User: The target is phosphohistidine phosphatase sixA: MRRLMLLRHAKTETDAPSGRDQDRRLDDRGHKDAARMGDWIATHPPFPDTVLVSHAARARQTWDIAWEAMKDRVPPPQVEILPELYGADPAVILDTIRTATAPADPKQLLLVGHNPGMHEVALMLIGGGDPDGAKALGHNLPTAGLAIFDFDVKDWDDVAYRRGKLVLFVSPKLLR

The starting antibody Fv, numbered sequentially along each chain, is: VH: EVQLVQSGPELKKPGASVKVSCKASGYDFLVYHMNWVRQAPGQGLEWMGWILTVIGRPTYADDFKGRFVFSLDTSVSTAYLQISSLKAEDTAVYYCERDSNGDNWGQGTLVTVSS VL: DIQVTQSPSSLSASVGDRVTITCITSTDVKNGYNWYQQKPGKVPKLLISGAKTLQPGVPSRFSGSGSGTDFTLTISSLQPEDVATYYCLQQSDNDDTFGQGTKVEIK

Predicted starting complex, target first:
């Protein structure tokens, strides 16, 4: 069995000093929400073995802040920054999941990325699980929202649409 | 117990429309997608496409883009197949099937299109 | 668009015979393969999912093998109740494809 965790980056400022979208940073609420989601992950095992993060500043910050909240309670995962996750379409996200072999085939994989691709993939992966979570995810995958899927597969390359058991959907708003 | 109960057989003339219903029970309708499958008399199974039940978004196989429309009414856990501008070659049994590792088919709806 | 070629289109065998049905896809579909049985006048029944996983209540004489582009359904000892048409289905992505079907009969 493999566990997939899909985390949308936390809330951002509207602009970056550089003028480039990829350089937009988290706002104050985004910092708080990223820390809250890190704390949530640290209190709900199993923990990520591998974390794949978009190279956008907002995604890297989301992971860095979440990890600061986790690091004293959770074994460190292998973390990779992937440019291809920046604004990725669903097909690219699914391919990234299917080729996740580091370190030595992780059992719990966390992706930190962007909508609309993350939301679309999450919806298309649903194939059982929590109906309340599915309904909430149907409305939106909000900033710092986390969707968790279990797949009854031996390898990540066997992950497919319509085959993920939605275990849980959680967001900073739902946690307040 | 999971059940998919389809509407009864239809006899139509070319150019008419038909709407086949598939009422689901015994499971959480929103967490499983719905496939539609066609079988013309004496022929094999054809996958027509699926509908993402959580948001009601269809995906159609290439041969079924155009005159075939999937829809839902989630308040009554029912999926629909509508076929417009019916042709004689649309004569077939139409199945709904819950998309999963399970084995849940509707009983089929025979649509007959003849002059 | 993934093509699936199923063979043979029909076969006739005796009770107790080993029967093999093959599906070949135009591209690598990993283990995204199902096998279905359809008896005359009945709805299809799922036998094998994920190329190899036998469904609950399906007799152990049915087995699936293969991966990638070549997939096989085997009936180790054909029984009278196995008279049916068999279909493979690839489900590797958003777009599914059935094989053409194999009609199995008893001599």
């Amino acid at each position: 069995m493999r566990r997939l965790m899909l985390l949308r980056h936390a809330k951002t400022e509207t602009d970056a000093p550089s003028g480039r979208d990829q350089d937009r940073r988290l706002d104050d609420r985004g910092h708080k929400d990223a820390a809250r989601m890190g704390d949530w992950i640290a209190t709900h095992p199993p923990f990520p073995d591998t974390v794949l993060v978009s190279h956008a500043a907002r995604a890297r910050q989301t992971w860095d802040i979440a990890w600061e909240a986790m690091k004293d309670r959770v074994p460190p995962p292998q973390v990779e920054i992937l440019p291809e996750l920046y604004g990725a379409d669903p097909a690219v996200i699914l391919d990234t999941i299917r080729t996740a072999t580091a370190p030595a085939d992780p059992k719990q994989l966390l992706l930190v990325g962007h909508n609309p691709g993350m939301h679309e993939v999450a919806l298309m992966l649903i194939g059982g699980g929590d109906p309340d979570g599915a309904k909430a995810l149907g409305h939106n995958l909000p900033t710092a929202g986390l969707a968790i899927f279990d797949f009854d597969v031996k390898d990540w390359d066997d992950v497919a649409y319509r085959r993920g058991k939605l275990v849980l959907f959680v967001s900073p708003k739902l946690l307040r | 117990e999971v059940q998919l109960v389809q509407s009864g057989p239809e006899l139509k003339k070319p150019g008419a429309s038909v709407k086949v219903s598939c009422k689901a029970s015994g499971y959480d309708f929103l967490v499983y997608h719905m496939n539609w499958v066609r079988q013309a008399p004496g022929q094999g199974l054809e996958w027509m496409g699926w509908i993402l039940t959580v948001i009601g978004r269809p995906t159609y196989a290439d041969d079924f883009k155009g005159r075939f429309v999937f829809s839902l009414d989630t308040s009554v856990s029912t999926a629909y197949l509508q076929i417009s501008s019916l042709k004689a070659e649309d004569t077939a049994v139409y199945y709904c099937e819950r998309d999963s590792n399970g084995d849940n088919w509707g009983q089929g709806t025979l649509v007959t299109v003849s002059s | 668009d993934i093509q699936v070629t199923q063979s043979p289109s029909s076969l006739s065998a005796s009770v107790g015979d080993r029967v093999t049905i093959t599906c070949i896809t135009s591209t690598d579909v990993k283990n995204g393969y199902n096998w279905y049985q359809q008896k005359p006048g009945k709805v299809p029944k799922l036998l094998i999912s994920g190329a190899k996983t036998l469904q609950p209540g399906v007799p152990s004489r049915f087995s699936g093998s293969g991966s990638g582009t070549d997939f096989t359904l085997t009936i180790s000892s054909l029984q009278p109740e196995d008279v049916a048409t068999y279909y493979c289905l690839q489900q590797s992505d958003n777009d599914d494809t059935f094989g053409q079907g194999t009609k199995v009969e008893i001599k």

Model: All structures and outcomes here are model predictions, so experiments might show something different.

User: Might changing G to L at VL position 32 and N to V at VL position 94 weaken binding?

Model: No, it should bind better, and this becomes the running best. VL G32 has no steady contact, whereas leucine rests against the target's D158 and A160. VL V94 keeps the contact with target Y161. Filling space at position 32 may help, though neither change is tested alone.

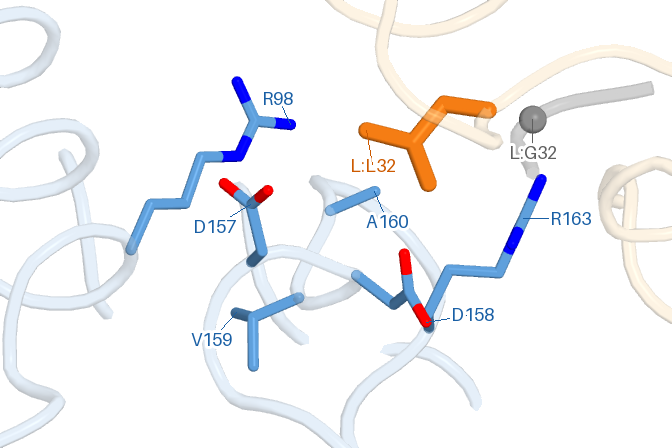
G to L at VL position 32 near target D158 and A160, with the old side chain gray, the new one orange and target residues blue. In every panel, a dashed line is a polar contact in that particular model; only those that persist from model to model count as bonds in the text.

User: Do L to T at VH position 52 and Q to E at VL position 91 strengthen binding?

Model: No, predicted binding gets far weaker. VL E91 turns a hydrogen bond with target R163 into a salt bridge, but the shorter VH T52 loses leucine's hold on target L123 and M124. That lost hydrophobic contact is a plausible cost.

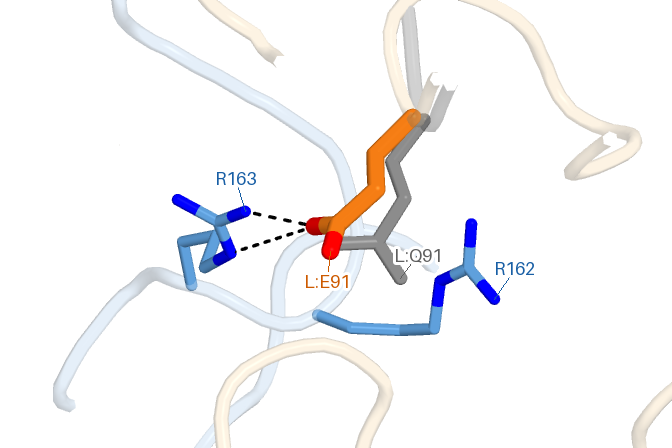
Q to E at VL position 91, with target R162 and R163.

User: Predict the consequence of R to K at VH position 57, N to S at VL position 31 and L to Y at VL position 32.

Model: Probably weaker engagement. VH K57 preserves the salt bridge with target E120. VL S31 gives up a hydrogen bond to target D158, while VL Y32 gains one to that residue's backbone and reaches target R163. The contacts don't single out a cause.

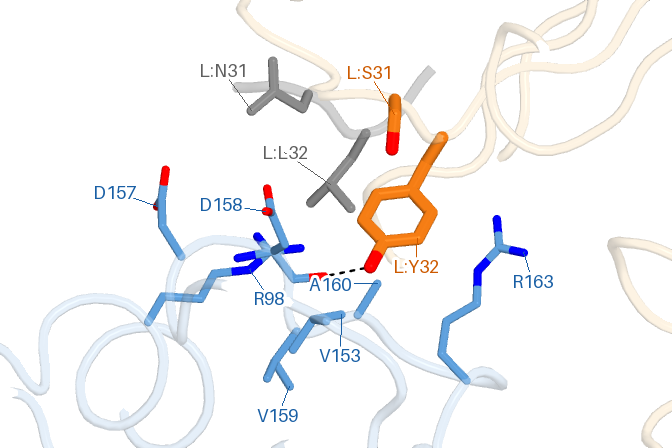
L to Y at VL position 32 and N to S at VL position 31, with target D157, D158, A160 and R163.

User: Do L to S at VH position 52 and N to Q at VL position 31 bring stronger binding than the running best?

Model: No, modelled binding weakens sharply. VL Q31 touches target D158 without the former hydrogen bond, and VH S52 loses target L123 and M124. Both designs with a small polar residue at VH 52 fare badly, suggesting that hydrophobic bulk matters there.

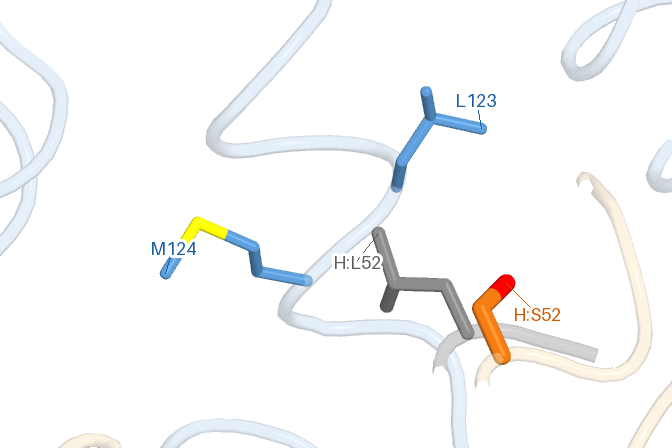
L to S at VH position 52, with target L123 and M124.

User: Might three VL changes, N to R at position 31, Q to Y at position 91 and S to Y at position 92, give poorer binding?

Model: No, it should bind better, and all three carry forward. VL Y91 trades a hydrogen bond to target R163 for packing against A160 and R163. VL Y92 keeps its backbone hydrogen bond to target R98 and adds packing there. VL R31 only grazes target D158, losing asparagine's hydrogen bond. Aromatic rings lie well against arginine, which may explain the gain.

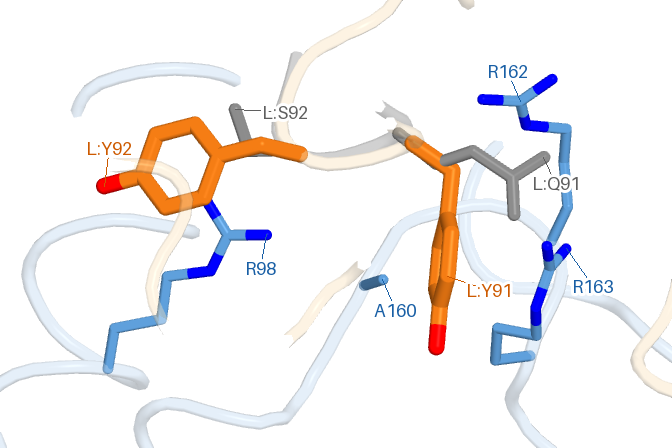
Q to Y at VL position 91 and S to Y at VL position 92, with target R98, A160 and R163.

User: Do D to T at VH position 28 and K to S at VL position 30 strengthen binding?

Model: No, predicted binding stays about the same, so neither is kept. VH T28 sits against target P131 as aspartate does. VL S30 replaces a glancing contact with hydrogen bonds to target D157 and D158, to no evident benefit.

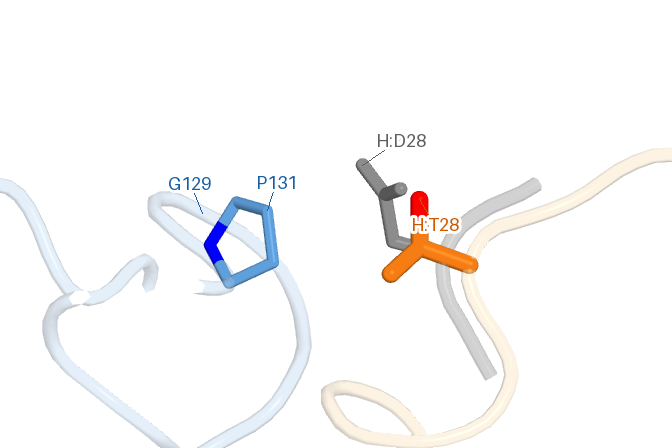
D to T at VH position 28, with target G129 and P131.

User: Predict the consequence of H to F at VH position 33 and L to N at VL position 32.

Model: Probably stronger engagement, making this the running best. VH F33 gives up hydrogen bonds to the backbone of target L123 and I126, but keeps R162 and gains M124, a good partner for a nonpolar ring. VL N32 replaces packing on target D158 with hydrogen bonds to its backbone and to R98. Either change could contribute. VH L52 also loses target L123, so that contact seems dispensable.

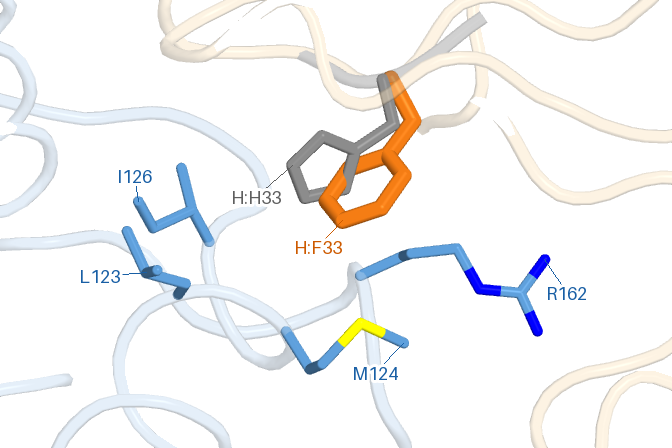
H to F at VH position 33, with target L123, M124, I126 and R162.

User: Do F to I at VH position 33 and N to I at VL position 34 improve on the running best?

Model: No, computed binding weakens greatly. VH I33 still meets target R162, but both it and VH W50 lose M124. VL 34 hardly reaches target R163 either way, though VH N101 loses its hydrogen bond there. The ring's absence may leave the M124 patch poorly covered.

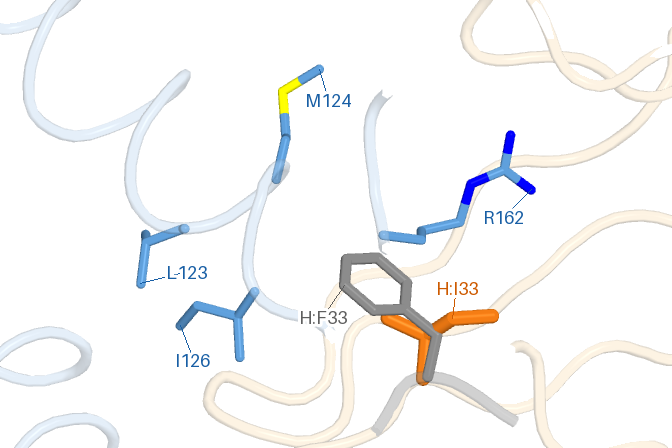
F to I at VH position 33, with target M124 and R162.

User: Might R to N at VH position 57, N to F at VL position 32 and D to F at VL position 93 give poorer binding?

Model: Yes, much poorer binding is expected. VH N57 loses the salt bridge to target E120. VL F32 lies against target R98 and D158 through A160, but forfeits both hydrogen bonds. VL F93 keeps its backbone bond to target R162 and adds contact with target L94. The extra packing apparently cannot replace the polar pairings.

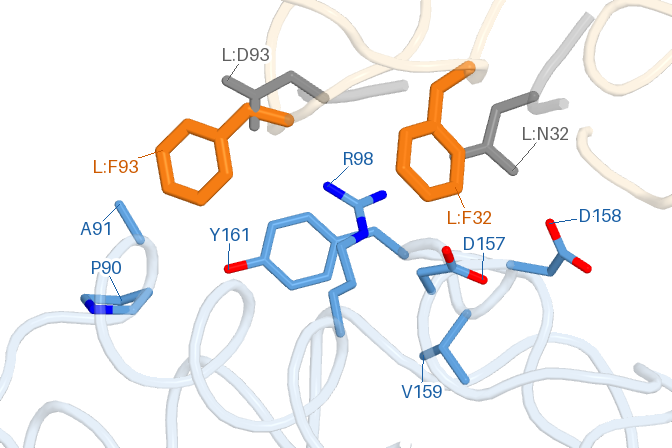
N to F at VL position 32 and D to F at VL position 93, with target R98, D158 and Y161.

User: Do I to H at VH position 55, R to K at VL position 31 and N to D at VL position 34 strengthen binding?

Model: No, predicted binding gets far weaker. In the running best, VL R31 now forms salt bridges with target D157 and D158; lysine keeps only D158. VH H55 still touches target G138, VL 34 stays marginal to R163, and VH W50 loses R162. These shifts don't clearly explain so large a drop.

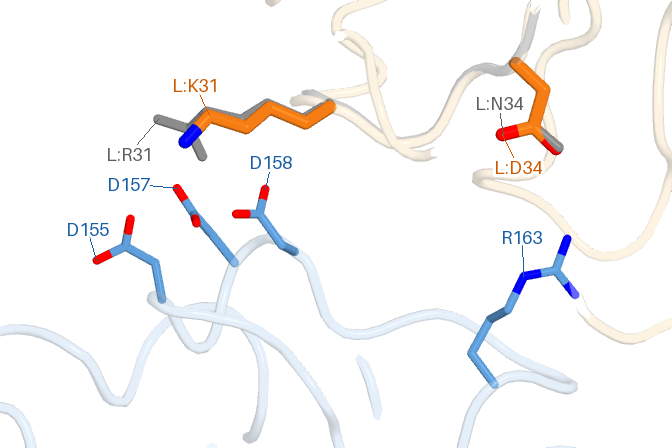
R to K at VL position 31 and N to D at VL position 34, with target D157, D158 and R163.

User: Predict the consequence of F to Y at VH position 33 and N to Q at VL position 32.

Model: Probably weaker engagement. VH Y33 keeps phenylalanine's contacts and adds a hydrogen bond to the target's L123 backbone, but VH W50 loses M124. The longer VL Q32 bonds to the backbone of target D157 and D158 while losing R98. Asparagine's length may suit that gap better.

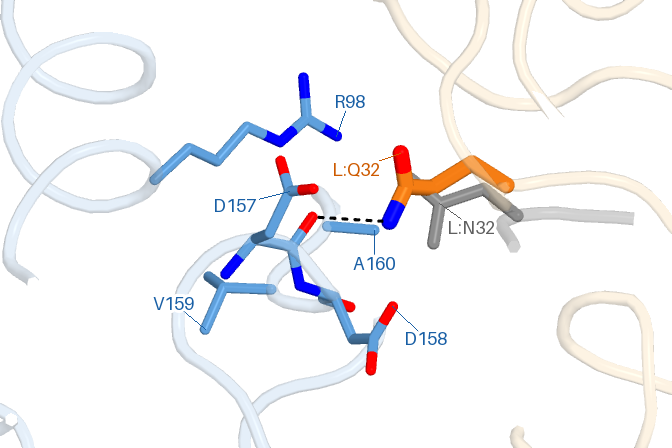
N to Q at VL position 32, with target R98, D157 and D158.

User: Do K to W at VL position 30 and Y to R at VL position 91 bring stronger binding than the running best?

Model: No, modelled binding weakens. VL W30 touches target D157 as lysine does. VL R91 loses target A160 and puts positive charge beside R162 and R163, where repulsion is likely. VL N32 also loses its bond to target R98.

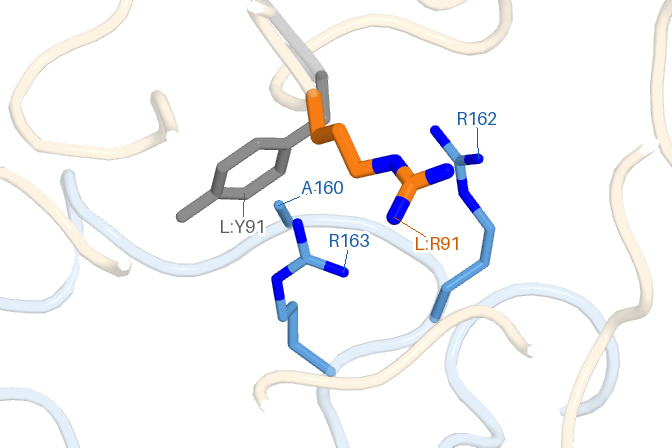
Y to R at VL position 91, with target A160, R162 and R163.

User: Might D to T at VH position 28 and I to L at VH position 55 give poorer binding?

Model: No, binding should be similar, and the running best stands. These residues still meet target P131 and G138 respectively, so both sites seem to tolerate modest swaps.

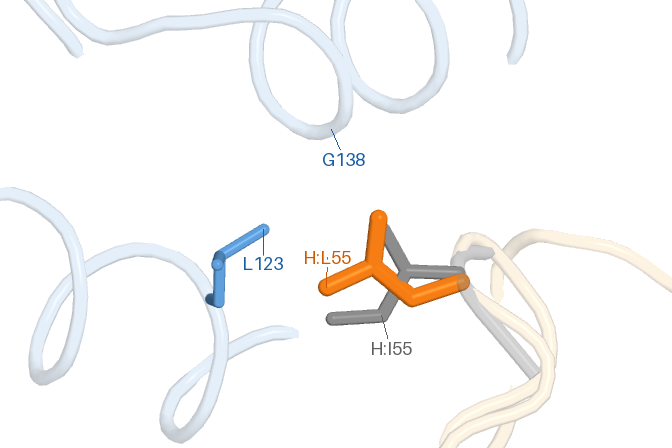
I to L at VH position 55, with target L123 and G138.

User: Do R to Q at VL position 31 and D to S at VL position 96 strengthen binding?

Model: No, predicted binding stays about the same, and neither is kept. VL Q31 loses the salt bridges to target D157 and D158 but makes a backbone hydrogen bond to D158. VL S96 loses the salt bridge to target R162. New backbone bonds from VL Y91 and V94 to R162 may compensate.

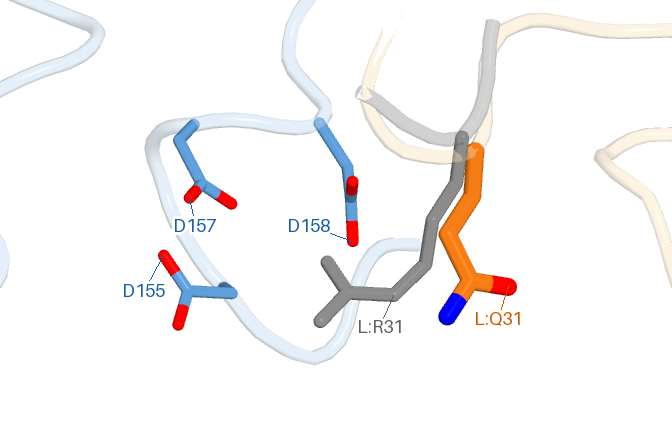
R to Q at VL position 31, with target D157 and D158.

User: Which design is best overall, and what does this target want?

Model: The seventh design, predicted to bind far better than the start: VH: EVQLVQSGPELKKPGASVKVSCKASGYDFLVYFMNWVRQAPGQGLEWMGWILTVIGRPTYADDFKGRFVFSLDTSVSTAYLQISSLKAEDTAVYYCERDSNGDNWGQGTLVTVSS VL: DIQVTQSPSSLSASVGDRVTITCITSTDVKRNYNWYQQKPGKVPKLLISGAKTLQPGVPSRFSGSGSGTDFTLTISSLQPEDVATYYCLQYYDVDDTFGQGTKVEIK

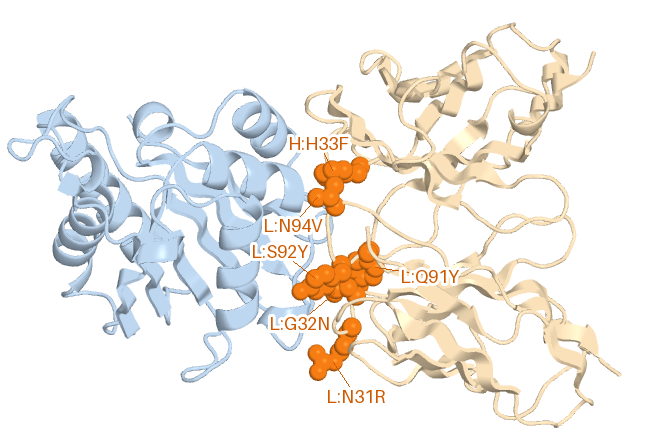
The final complex, with the target pale blue, the binder pale orange and side chains that differ from the start as orange spheres.

It carries VH F33 and VL R31, N32, Y91, Y92 and V94. Because the changes come in groups, individual credit is uncertain.

The predictions favor nonpolar cover over target M124 and R162, from VH F33 and W50, with leucine retained at VH 52. They favor tyrosines at VL 91 and 92 against target R163 and R98, and a short amide at VL 32 linking R98 to the D158 backbone. VH R57 opposite target E120 looks worth keeping, whereas the salt bridges from VL 31 and 96 appear replaceable, at least together.

They argue against small polar residues at VH 52, losing the ring at VH 33, large aromatics at VL 32, and charge at VL 91, especially positive charge beside the target's arginines.